# Fitting a minibinder to the helical face of ATP synthase subunit delta

This site on ATP synthase subunit delta, from Candidatus Saccharibacteria, mixes leucines, valines and isoleucines with lysines, arginines and acidic side chains. A binder has to cover the greasy parts without stranding the charges beside them. Ours is a 63-residue minibinder with three helices. All structures and outcomes here are computed, and none has been measured.

Target sequence: MAGSISRRKLAEYVAERLLAKDKQVIEQLAAYLVDTRKVRTIDLVVREIESALMDRGVLIAHVASTRQLTDSIKKDIRALLSGETGAKTIYLREKLDKSLVGGVHIKTPSATIDTTIKNKLQQLKAAKQ

Starting binder: SPFLSSFSLASSGRANRVIRRASRENRRAAAAAEAADDDDDAMEKYIIIFFNALDELFRELKQ

The predicted pose of the binder on its target:
């Protein structure tokens, strides 16, 4: 019986299908996870897909903010991420989180990038004082 | 392809509900991409809807 593929190989396949605009990939992934009884691993699968996209030049960044971001601020965030990561394409997954102490929190597939971005945002805030 | 067995699912009510919802979200993503002004905008809409749909689709199962 053929076994299931590794999470990394699944994620690489899904990332390639996403970039090819495969119009069935959401359904196929859902069916696969149900069929193999791996629906509880979805958080790990999503993170691995985001990592595979980053390897292919596409950065998915999670942006949490206390208020809706303006287009101008989103443009600044994309420019910062592009400059620090070299990613060809940057997409923002936005979330409102009123519990945040400060204005904006950015999370990427890489903790090293997250640290660099946090430092740059703090430097920009200090310079604008 | 890693999805060869995806259409041989057992007749589970839960599996069918998940697959039907995934099909609906896939069509929504395709429609949003078709409404986009250019290829980069279409890709952005498709990818964002894809990840949002995964979060919503399996939220119930993550309780």
């Amino acid at each position: 019986m053929a076994g299931s593929i590794s999470r990394r190989k699944l994620a690489e396949y899904v990332a390639e299908r996403l970039l090819a605009k495969d119009k069935q990939v959401i359904e196929q992934l859902a069916a696969y996870l149900v069929d193999t009884r791996k629906v509880r691993t979805i958080d790990l699968v999503v993170r691995e897909i985001e990592s595979a996209l980053m390897d292919r030049g596409v950065l998915i960044a999670h942006v949490a903010s206390t208020r809706q971001l303006t287009d101008s601020i989103k443009k600044d965030i994309r420019a910062l991420l592009s400059g620090e990561t070299g990613a060809k394409t940057i997409y923002l997954r936005e979330k409102l989180d009123k519990s945040l102490v400060g204005g904006v929190h950015i999370k990427t597939p890489s903790a090293t990038i997250d640290t660099t971005i946090k430092n740059k945002l703090q430097q920009l805030k200090a310079a604008k004082q | 392809s890693p999805f060869l067995s995806s259409f041989s699912l057992a007749s589970s009510g839960r599996a069918n509900r998940v697959i039907r919802r995934a099909s609906r979200e896939n069509r929504r993503a395709a429609a949003a991409a078709e409404a986009a002004d250019d290829d980069d905008d279409a890709m952005e809409k498709y990818i964002i809807i894809f990840f949002n749909a995964l979060d919503e689709l399996f939220r119930e199962l993550k309780q």

Each step mutates the working design, meaning the best binder so far, and is compared with it.

## The central patch and the first helix

Step 1 is Asp40→Met/Phe50→Ile, both in the binder's third helix. Asp40 grazes target Tyr91, while Phe50 sits among target Val14, Leu18, Val25, Ile26, Leu29 and Ile49. In our computational screen, the pair is predicted to weaken binding, and it is dropped. The variant has no reliable pose. A shorter, branched isoleucine may underfill the patch, though the methionine could also be responsible.

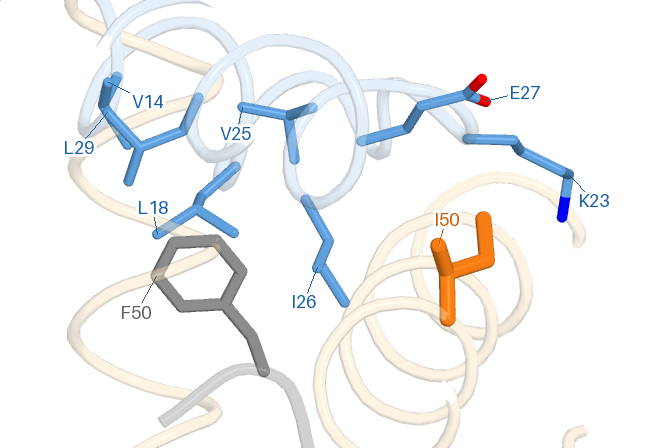
Phe50→Ile overlaid on the earlier pose near target Val14, Leu18, Val25 and Ile26, with the old side chain gray, the new one orange and target residues blue. These views use one predicted model apiece and draw its polar contacts as dashes; the text counts only contacts that most of the models share.

Step 2, Phe3→Leu/Ser6→Tyr, moves to the first helix. Phe3 lies against target Leu10, Tyr13, Gln28, Leu29 and Tyr32, and Ser6 against target Ala31. The variant is predicted to bind worse and is set aside. It cannot be placed with confidence. Leucine may cover less surface, or tyrosine may be too big for the serine's space.

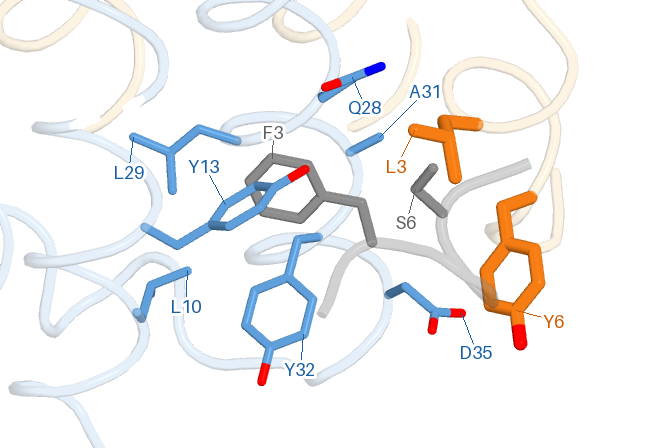
Phe3→Leu/Ser6→Tyr overlaid on the earlier pose, beside target Leu10, Tyr13, Ala31 and Tyr32.

Step 3 is Phe7→Tyr/Tyr46→Phe. Phe7, in a loop, brushes target Glu27. Tyr46 rests on target Leu18, Lys21 and Val25 and hydrogen-bonds to the backbone of target Asp22. The model says the pair strengthens the interface, so both mutations enter the working design. Phe46 keeps the packing without the hydrogen bond, Tyr7 finds no steady partner, and binder Asn26 gains bonds to the backbone of target Asp22, Val25 and Glu27. The hydroxyl at 46 looks dispensable, although neither mutation can claim the gain alone.

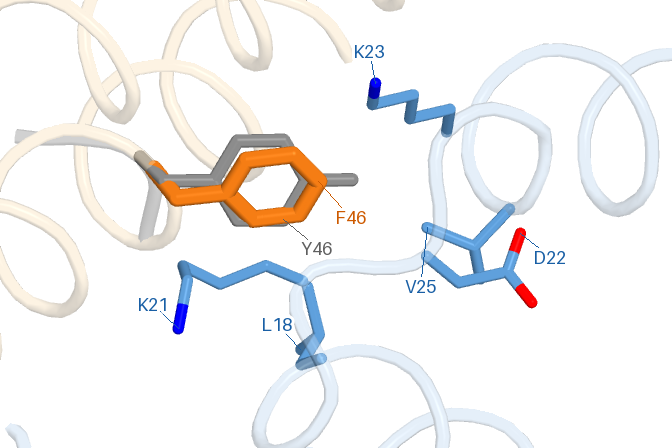
Tyr46→Phe beside target Leu18, Lys21, Asp22 and Val25.

## The long helix and its neighbors

Step 4 is Ala22→Leu/Phe50→Tyr. Ala22, in the second helix, touches target Ile26 and Glu27, and Phe50 occupies the central patch. Following these mutations, the target is expected to be bound far worse, so neither stays. No dependable pose emerges. A hydroxyl may be costly to bury among aliphatic side chains, and leucine may crowd the alanine's spot.

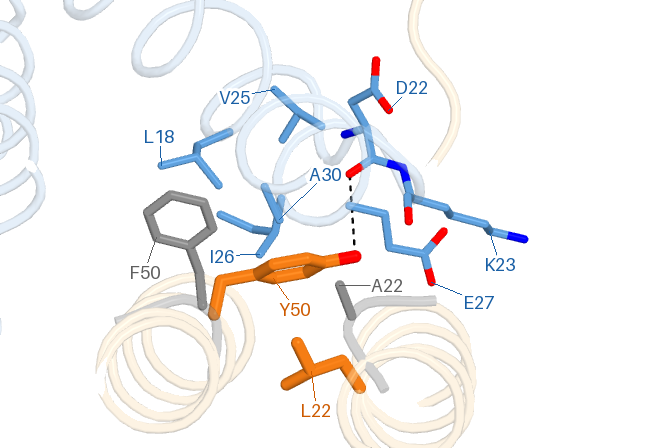
Phe50→Tyr/Ala22→Leu near target Leu18, Val25, Ile26 and Glu27.

Step 5 is Met43→Gln/Phe51→Glu/Leu61→Trp, all in the third helix. On the target, Met43 contacts Leu19, Lys21 and Tyr91, Phe51 contacts Val46, Ile49, Glu50, Leu53, Ile60 and Arg93, and Leu61 contacts Val39. If these are introduced, predicted binding weakens sharply, and we discard them. The pose is uncertain. My main suspect is Glu51, which would bring a negative charge to a largely nonpolar spot beside target Glu50.

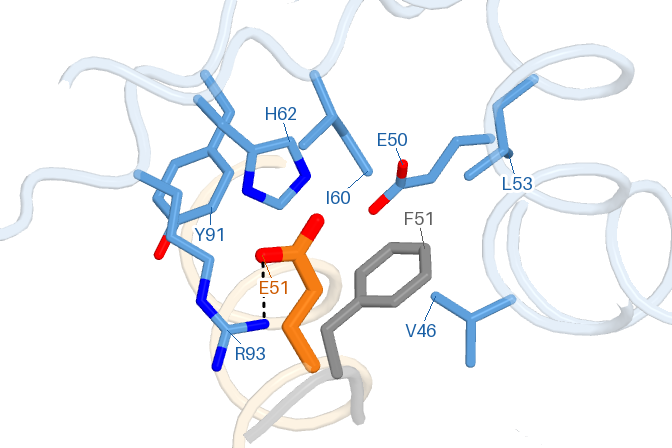
Phe51→Glu among target Val46, Glu50, Leu53, Ile60 and Arg93.

Step 6 is Pro2→Phe/Ala33→Arg/Asp40→Glu. Pro2 has no steady contact in the working design, Ala33 skims target Lys21, and Asp40 skims target Tyr91. The screen predicts much weaker binding, and the set is rejected. There is no trustworthy pose, and such faint original contacts explain little. Arginine close to target Lys21 might be repelled.

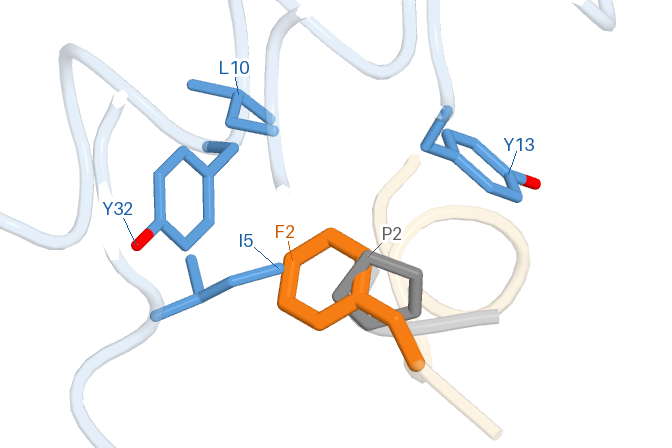
Pro2→Phe near target Ile5, Leu10, Tyr13 and Tyr32.

Step 7 is Ala22→Val/Glu25→Phe in the second helix. Ala22 meets target Ile26 and Glu27, while Glu25 only just reaches that isoleucine. The variant is predicted to bind about as well, so the working design stands. Val22 keeps the alanine's partners and Phe25 settles on target Ile26, but binder Ile19, Ser23 and Asn26 lose contacts as the first helix gains some. Gains and losses may cancel.

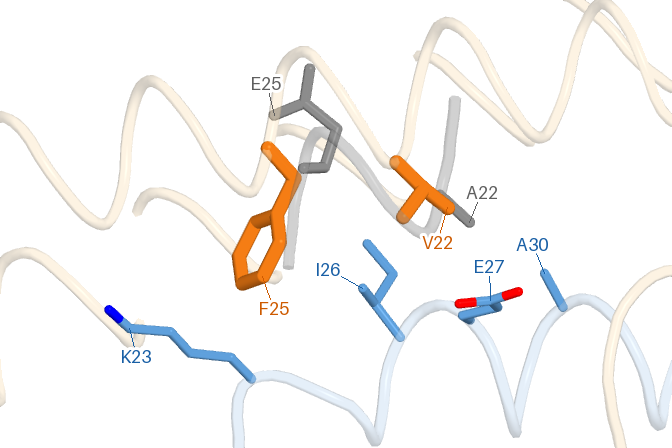
Ala22→Val/Glu25→Phe beside target Ile26 and Glu27.

Step 8 is Ser8→Ala/Leu57→Arg. Ser8, in a loop, has no steady partner, and Leu57 lightly touches target Ile26. The model says the pair greatly weakens the interface, and it is left behind. No convincing pose is found, and the old contacts don't explain the size of the loss. Arginine may sit badly at the edge of the hydrophobic face, or disturb the binder's own fold.

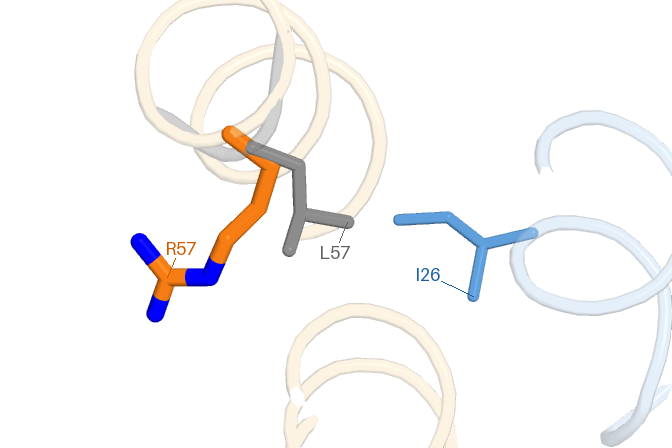
Leu57→Arg near target Ile26.

Step 9 is Phe50→Lys/Asp55→His, replacing the ring on the central patch and the aspartate that forms a salt bridge with target Arg93. Following this change, predicted binding is far worse, so it goes no further. The model cannot settle on a pose. Burying lysine among leucines and valines should be expensive, and histidine cannot replace the negative charge.

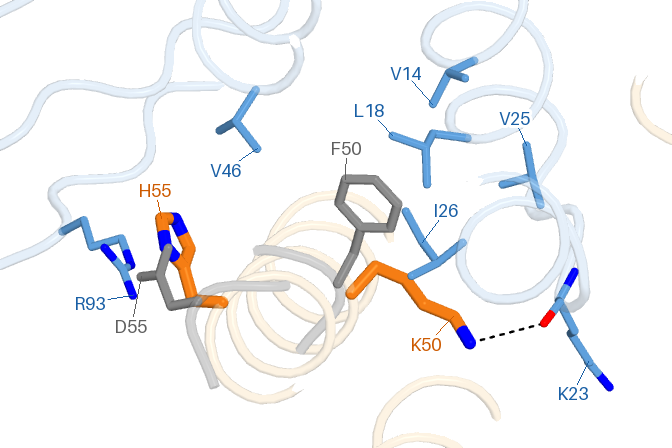
Phe50→Lys/Asp55→His with target Val14, Leu18, Val25, Ile26 and Arg93.

Step 10 is Ala33→Val/Phe50→Met/Phe58→Leu. Ala33 grazes target Lys21, Phe50 fills the central patch, and Phe58 leans on target Ala30, Val39 and Ile42. If these go in, binding is expected to weaken greatly, and we keep none. Again the pose is unreliable. Methionine is nonpolar, so the patch may need a flat, rigid ring as well as grease, but the accompanying mutations prevent a firm conclusion.

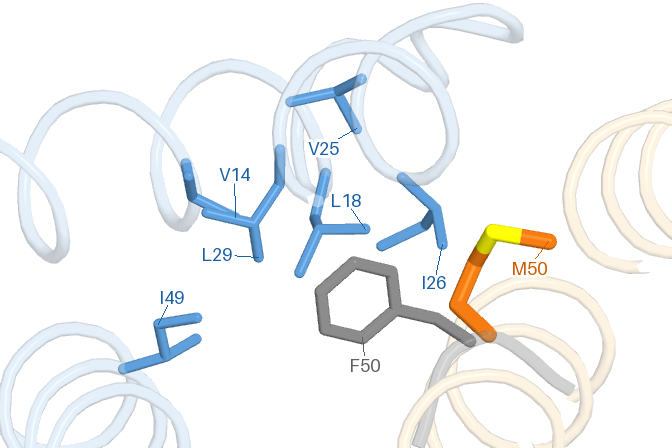
Phe50→Met among target Val14, Leu18, Val25, Ile26, Leu29 and Ile49.

## The lysine loop and the strand edge

Step 11 is Asn26→Val/Phe58→Gly. Asn26 hydrogen-bonds to the target backbone at Asp22, Lys23, Val25, Ile26 and Glu27, and Phe58 still covers target Ala30, Val39 and Ile42. In the screen, the pair is predicted to strengthen binding greatly, and it becomes the working design. Val26 simply packs against target Ile26, and Gly58 hardly reaches target Ile42. Elsewhere, binder Phe3 gains target Ile5 and binder Leu4 gains target Leu10 and Tyr13, while some second-helix contacts disappear.

Lost contacts alone don't explain a gain. Perhaps removing the ring lets the binder seat differently, or the asparagine's bonds scarcely repaid the cost of shedding its water.

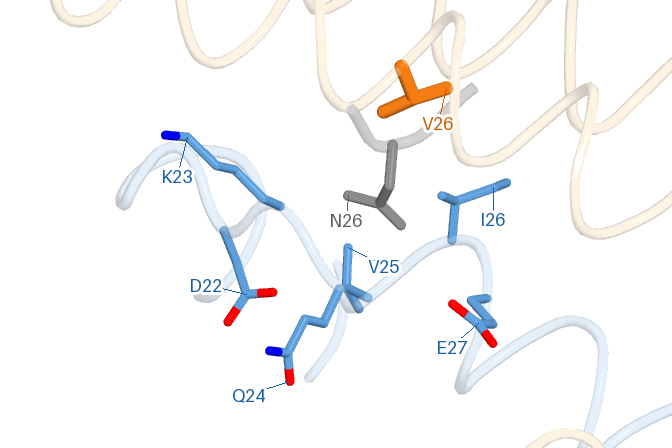
Asn26→Val beside the target stretch from Asp22 to Glu27, including Ile26.

Step 12 is Glu34→Gln/Asp38→Glu/Asp40→Val. Glu34 makes a salt bridge with target Lys23, Asp38 brushes target Lys21, and Asp40 brushes target Thr89 and Tyr91. This variant is predicted to bind about equally well and is not adopted. Gln34 touches both lysines and bonds to the backbone of target Lys21, while Glu38 and Val40 stay peripheral. Binder Asp37 gains a salt bridge with target Lys21, which may offset the one lost.

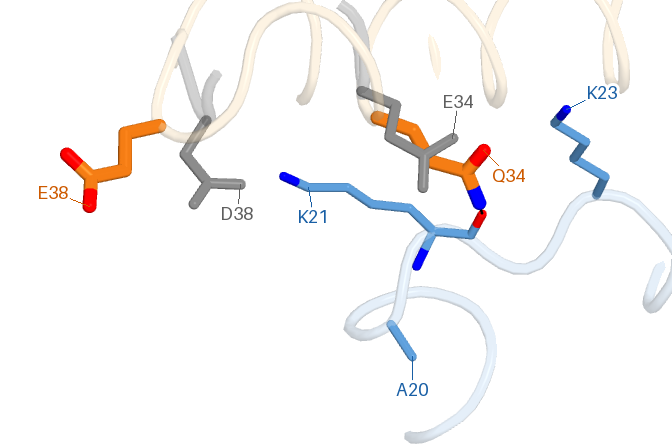
Glu34→Gln/Asp38→Glu near target Lys21 and Lys23.

Step 13 is Gly13→Pro/Asp38→Gly/Phe51→Leu. Gly13 has no steady contact, Asp38 skims target Lys21, and Phe51 spans target Val46, Ile49, Glu50, Leu53, Ile60 and Arg93. The model says the set strengthens the interface, and all three are carried forward. Leu51 retains target Glu50, Ile60 and Arg93, while Pro13 and Gly38 have no lasting partners. Binder Ala10 now reaches target Ala31, and binder Ser11 bonds to target Asp35. Leucine evidently suffices at 51, though the benefit could come from proline stiffening the start of the second helix or glycine easing a turn.

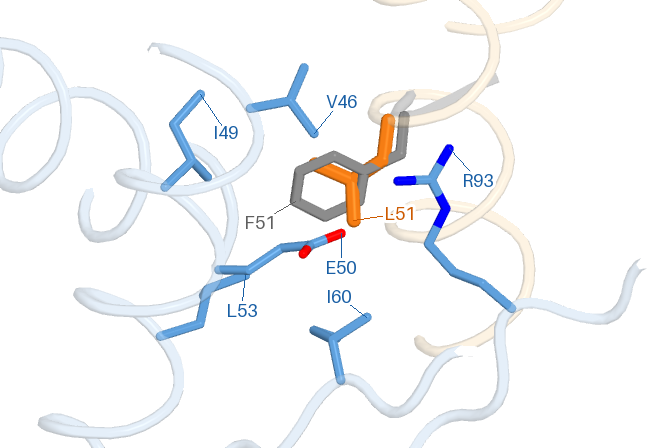
Phe51→Leu with target Val46, Glu50, Ile60 and Arg93.

Step 14 is Met43→Ser/Ile47→Val. Both original residues lie against target Tyr91, and Met43 also reaches target Leu19 and Lys21. Following these mutations, the target is predicted to be bound as well as before, so we keep the working design. Val47 holds on to the tyrosine, while Ser43 makes only glancing contact. The methionine's bulk seems to contribute little.

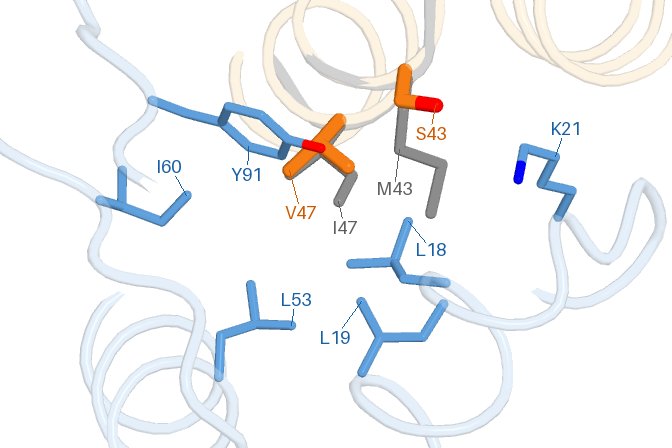
Met43→Ser/Ile47→Val near target Leu19, Lys21 and Tyr91.

Step 15 is Ser11→Asn/Phe46→Gln. Ser11 hydrogen-bonds to target Asp35, and Phe46 rests on target Leu18 and Lys21. If both are introduced, modelled binding stays about the same, and neither is retained. Asn11 preserves the backbone bond to the aspartate, and Gln46 bonds to the backbone of target Leu18. Position 46 is probably exposed enough for a polar contact to stand in for packing.

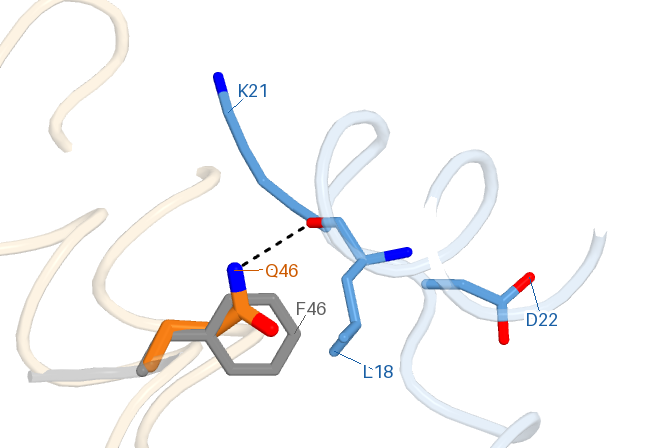
Phe46→Gln beside target Leu18, Lys21 and Asp22.

## The N-terminal contacts and the rim

Step 16 is Leu4→Val/Ala33→Ile/Leu57→Phe. Leu4 now nestles among target Leu10, Tyr13, Gln28, Leu29 and Tyr32. Ala33 touches target Lys21, and Leu57 skims target Ile26, Ala30, Val39 and Ile42. The screen predicts weaker binding, so the set is dropped. Ile33 keeps the lysine and Phe57 packs against target Ala30, Val34 and Val39, but Val4 loses steady contact and binder Ser11 lets go of target Asp35. Valine is plausibly too short for this pocket. Binder Asp55 also ends up near target Asp43, a like charge.

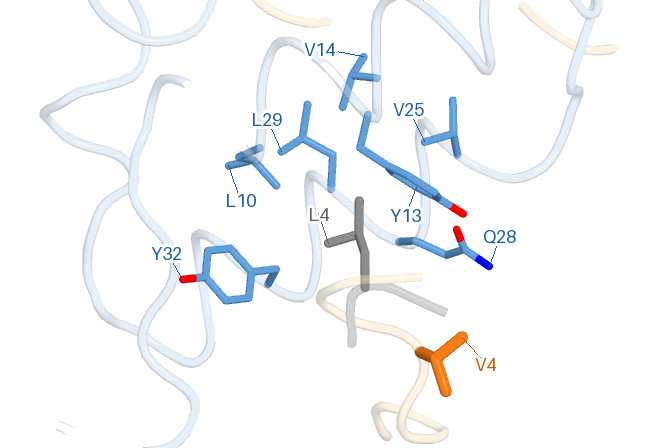
Leu4→Val near target Leu10, Tyr13, Gln28, Leu29 and Tyr32.

Step 17 is Phe3→Met/Ile48→Arg. Phe3 now contacts target Ile5 and Tyr32, and Ile48 lies along target Arg93. The variant is expected to bind about as well and is not kept. Met3 spreads over target Ile5, Lys9, Leu10 and Tyr13, whereas Arg48 only grazes target Leu92 and Arg93. With binder Leu4 in the pocket, position 3 apparently can do without a ring.

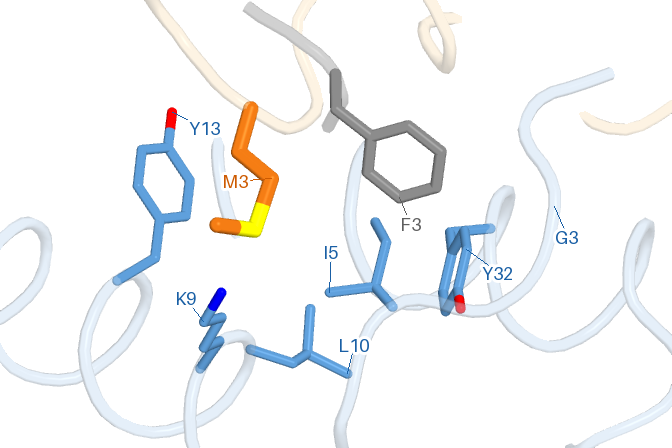
Phe3→Met beside target Ile5, Lys9, Leu10, Tyr13 and Tyr32.

Step 18 is Leu9→Phe/Ala10→Leu, in the first loop. Leu9 brushes target Ala31 and Asp35, and Ala10 sits on target Ala31 and Val34. The model says the interface is about as strong, so the working design stays. Phe9 has no steady partner. Leu10 adds contact with target Asp35, but binder Ser11 loses its bonds there, suggesting an even trade.

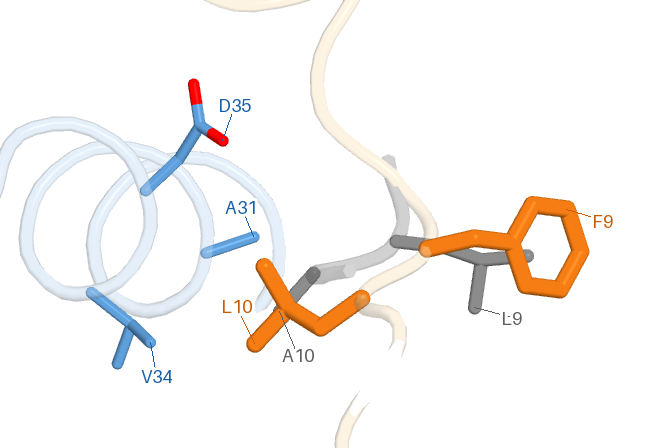
Ala10→Leu/Leu9→Phe near target Ala31, Val34 and Asp35.

Step 19 is Ala33→Gly/Glu34→Arg. Ala33 packs against target Lys21, and Glu34 pairs with target Lys23. Following this change, the target is predicted to be bound worse, and it is rejected. Neither new residue holds a contact. Since glutamine was tolerated at 34, repulsion from the lysines or a helix loosened by glycine is a likelier cause than the missing salt bridge alone.

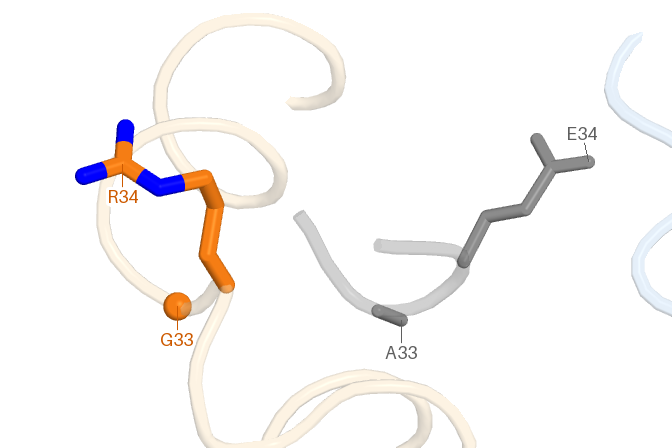
Glu34→Arg/Ala33→Gly, with the old binder overlaid on the new pose and no target residue close enough to draw.

## The whole interface

The best design is the one from step 13, carrying Phe7→Tyr/Gly13→Pro/Asn26→Val/Asp38→Gly/Tyr46→Phe/Phe51→Leu/Phe58→Gly. It has a confidently modelled interface and is predicted to bind far better than the start.

Final binder: SPFLSSYSLASSPRANRVIRRASREVRRAAAAAEAADGDDDAMEKFIIIFLNALDELGRELKQ

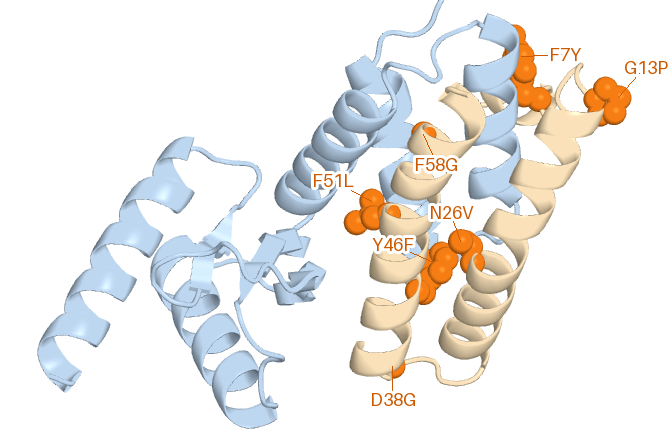
The final complex, with the target pale blue, the binder pale orange and side chains that differ from the start as orange spheres.

The predictions favor a nonpolar center. Keep binder Phe50 on target Val14, Leu18, Val25 and Ile26, since every variant replacing it fared worse, though always alongside other mutations. Binder Leu4 seems to need its reach into the pocket by target Leu10 and Tyr13. Leucine suffices at binder position 51, and valine at 26 with glycine at 58 is strongly favored as a pair.

Around that center, the favored design sets binder Glu34, Asp37, Glu44 and Asp55 opposite target Lys23, Lys21, Arg78 and Arg93, respectively. Binder positions 3, 43 and 46 look more forgiving. The predictions argue against charges at binder positions 50, 51 and 57, and against positive side chains facing the target's lysine loop. They also favor leaving binder Ala33 alone, and show no clear reward for adding bulk at the rim.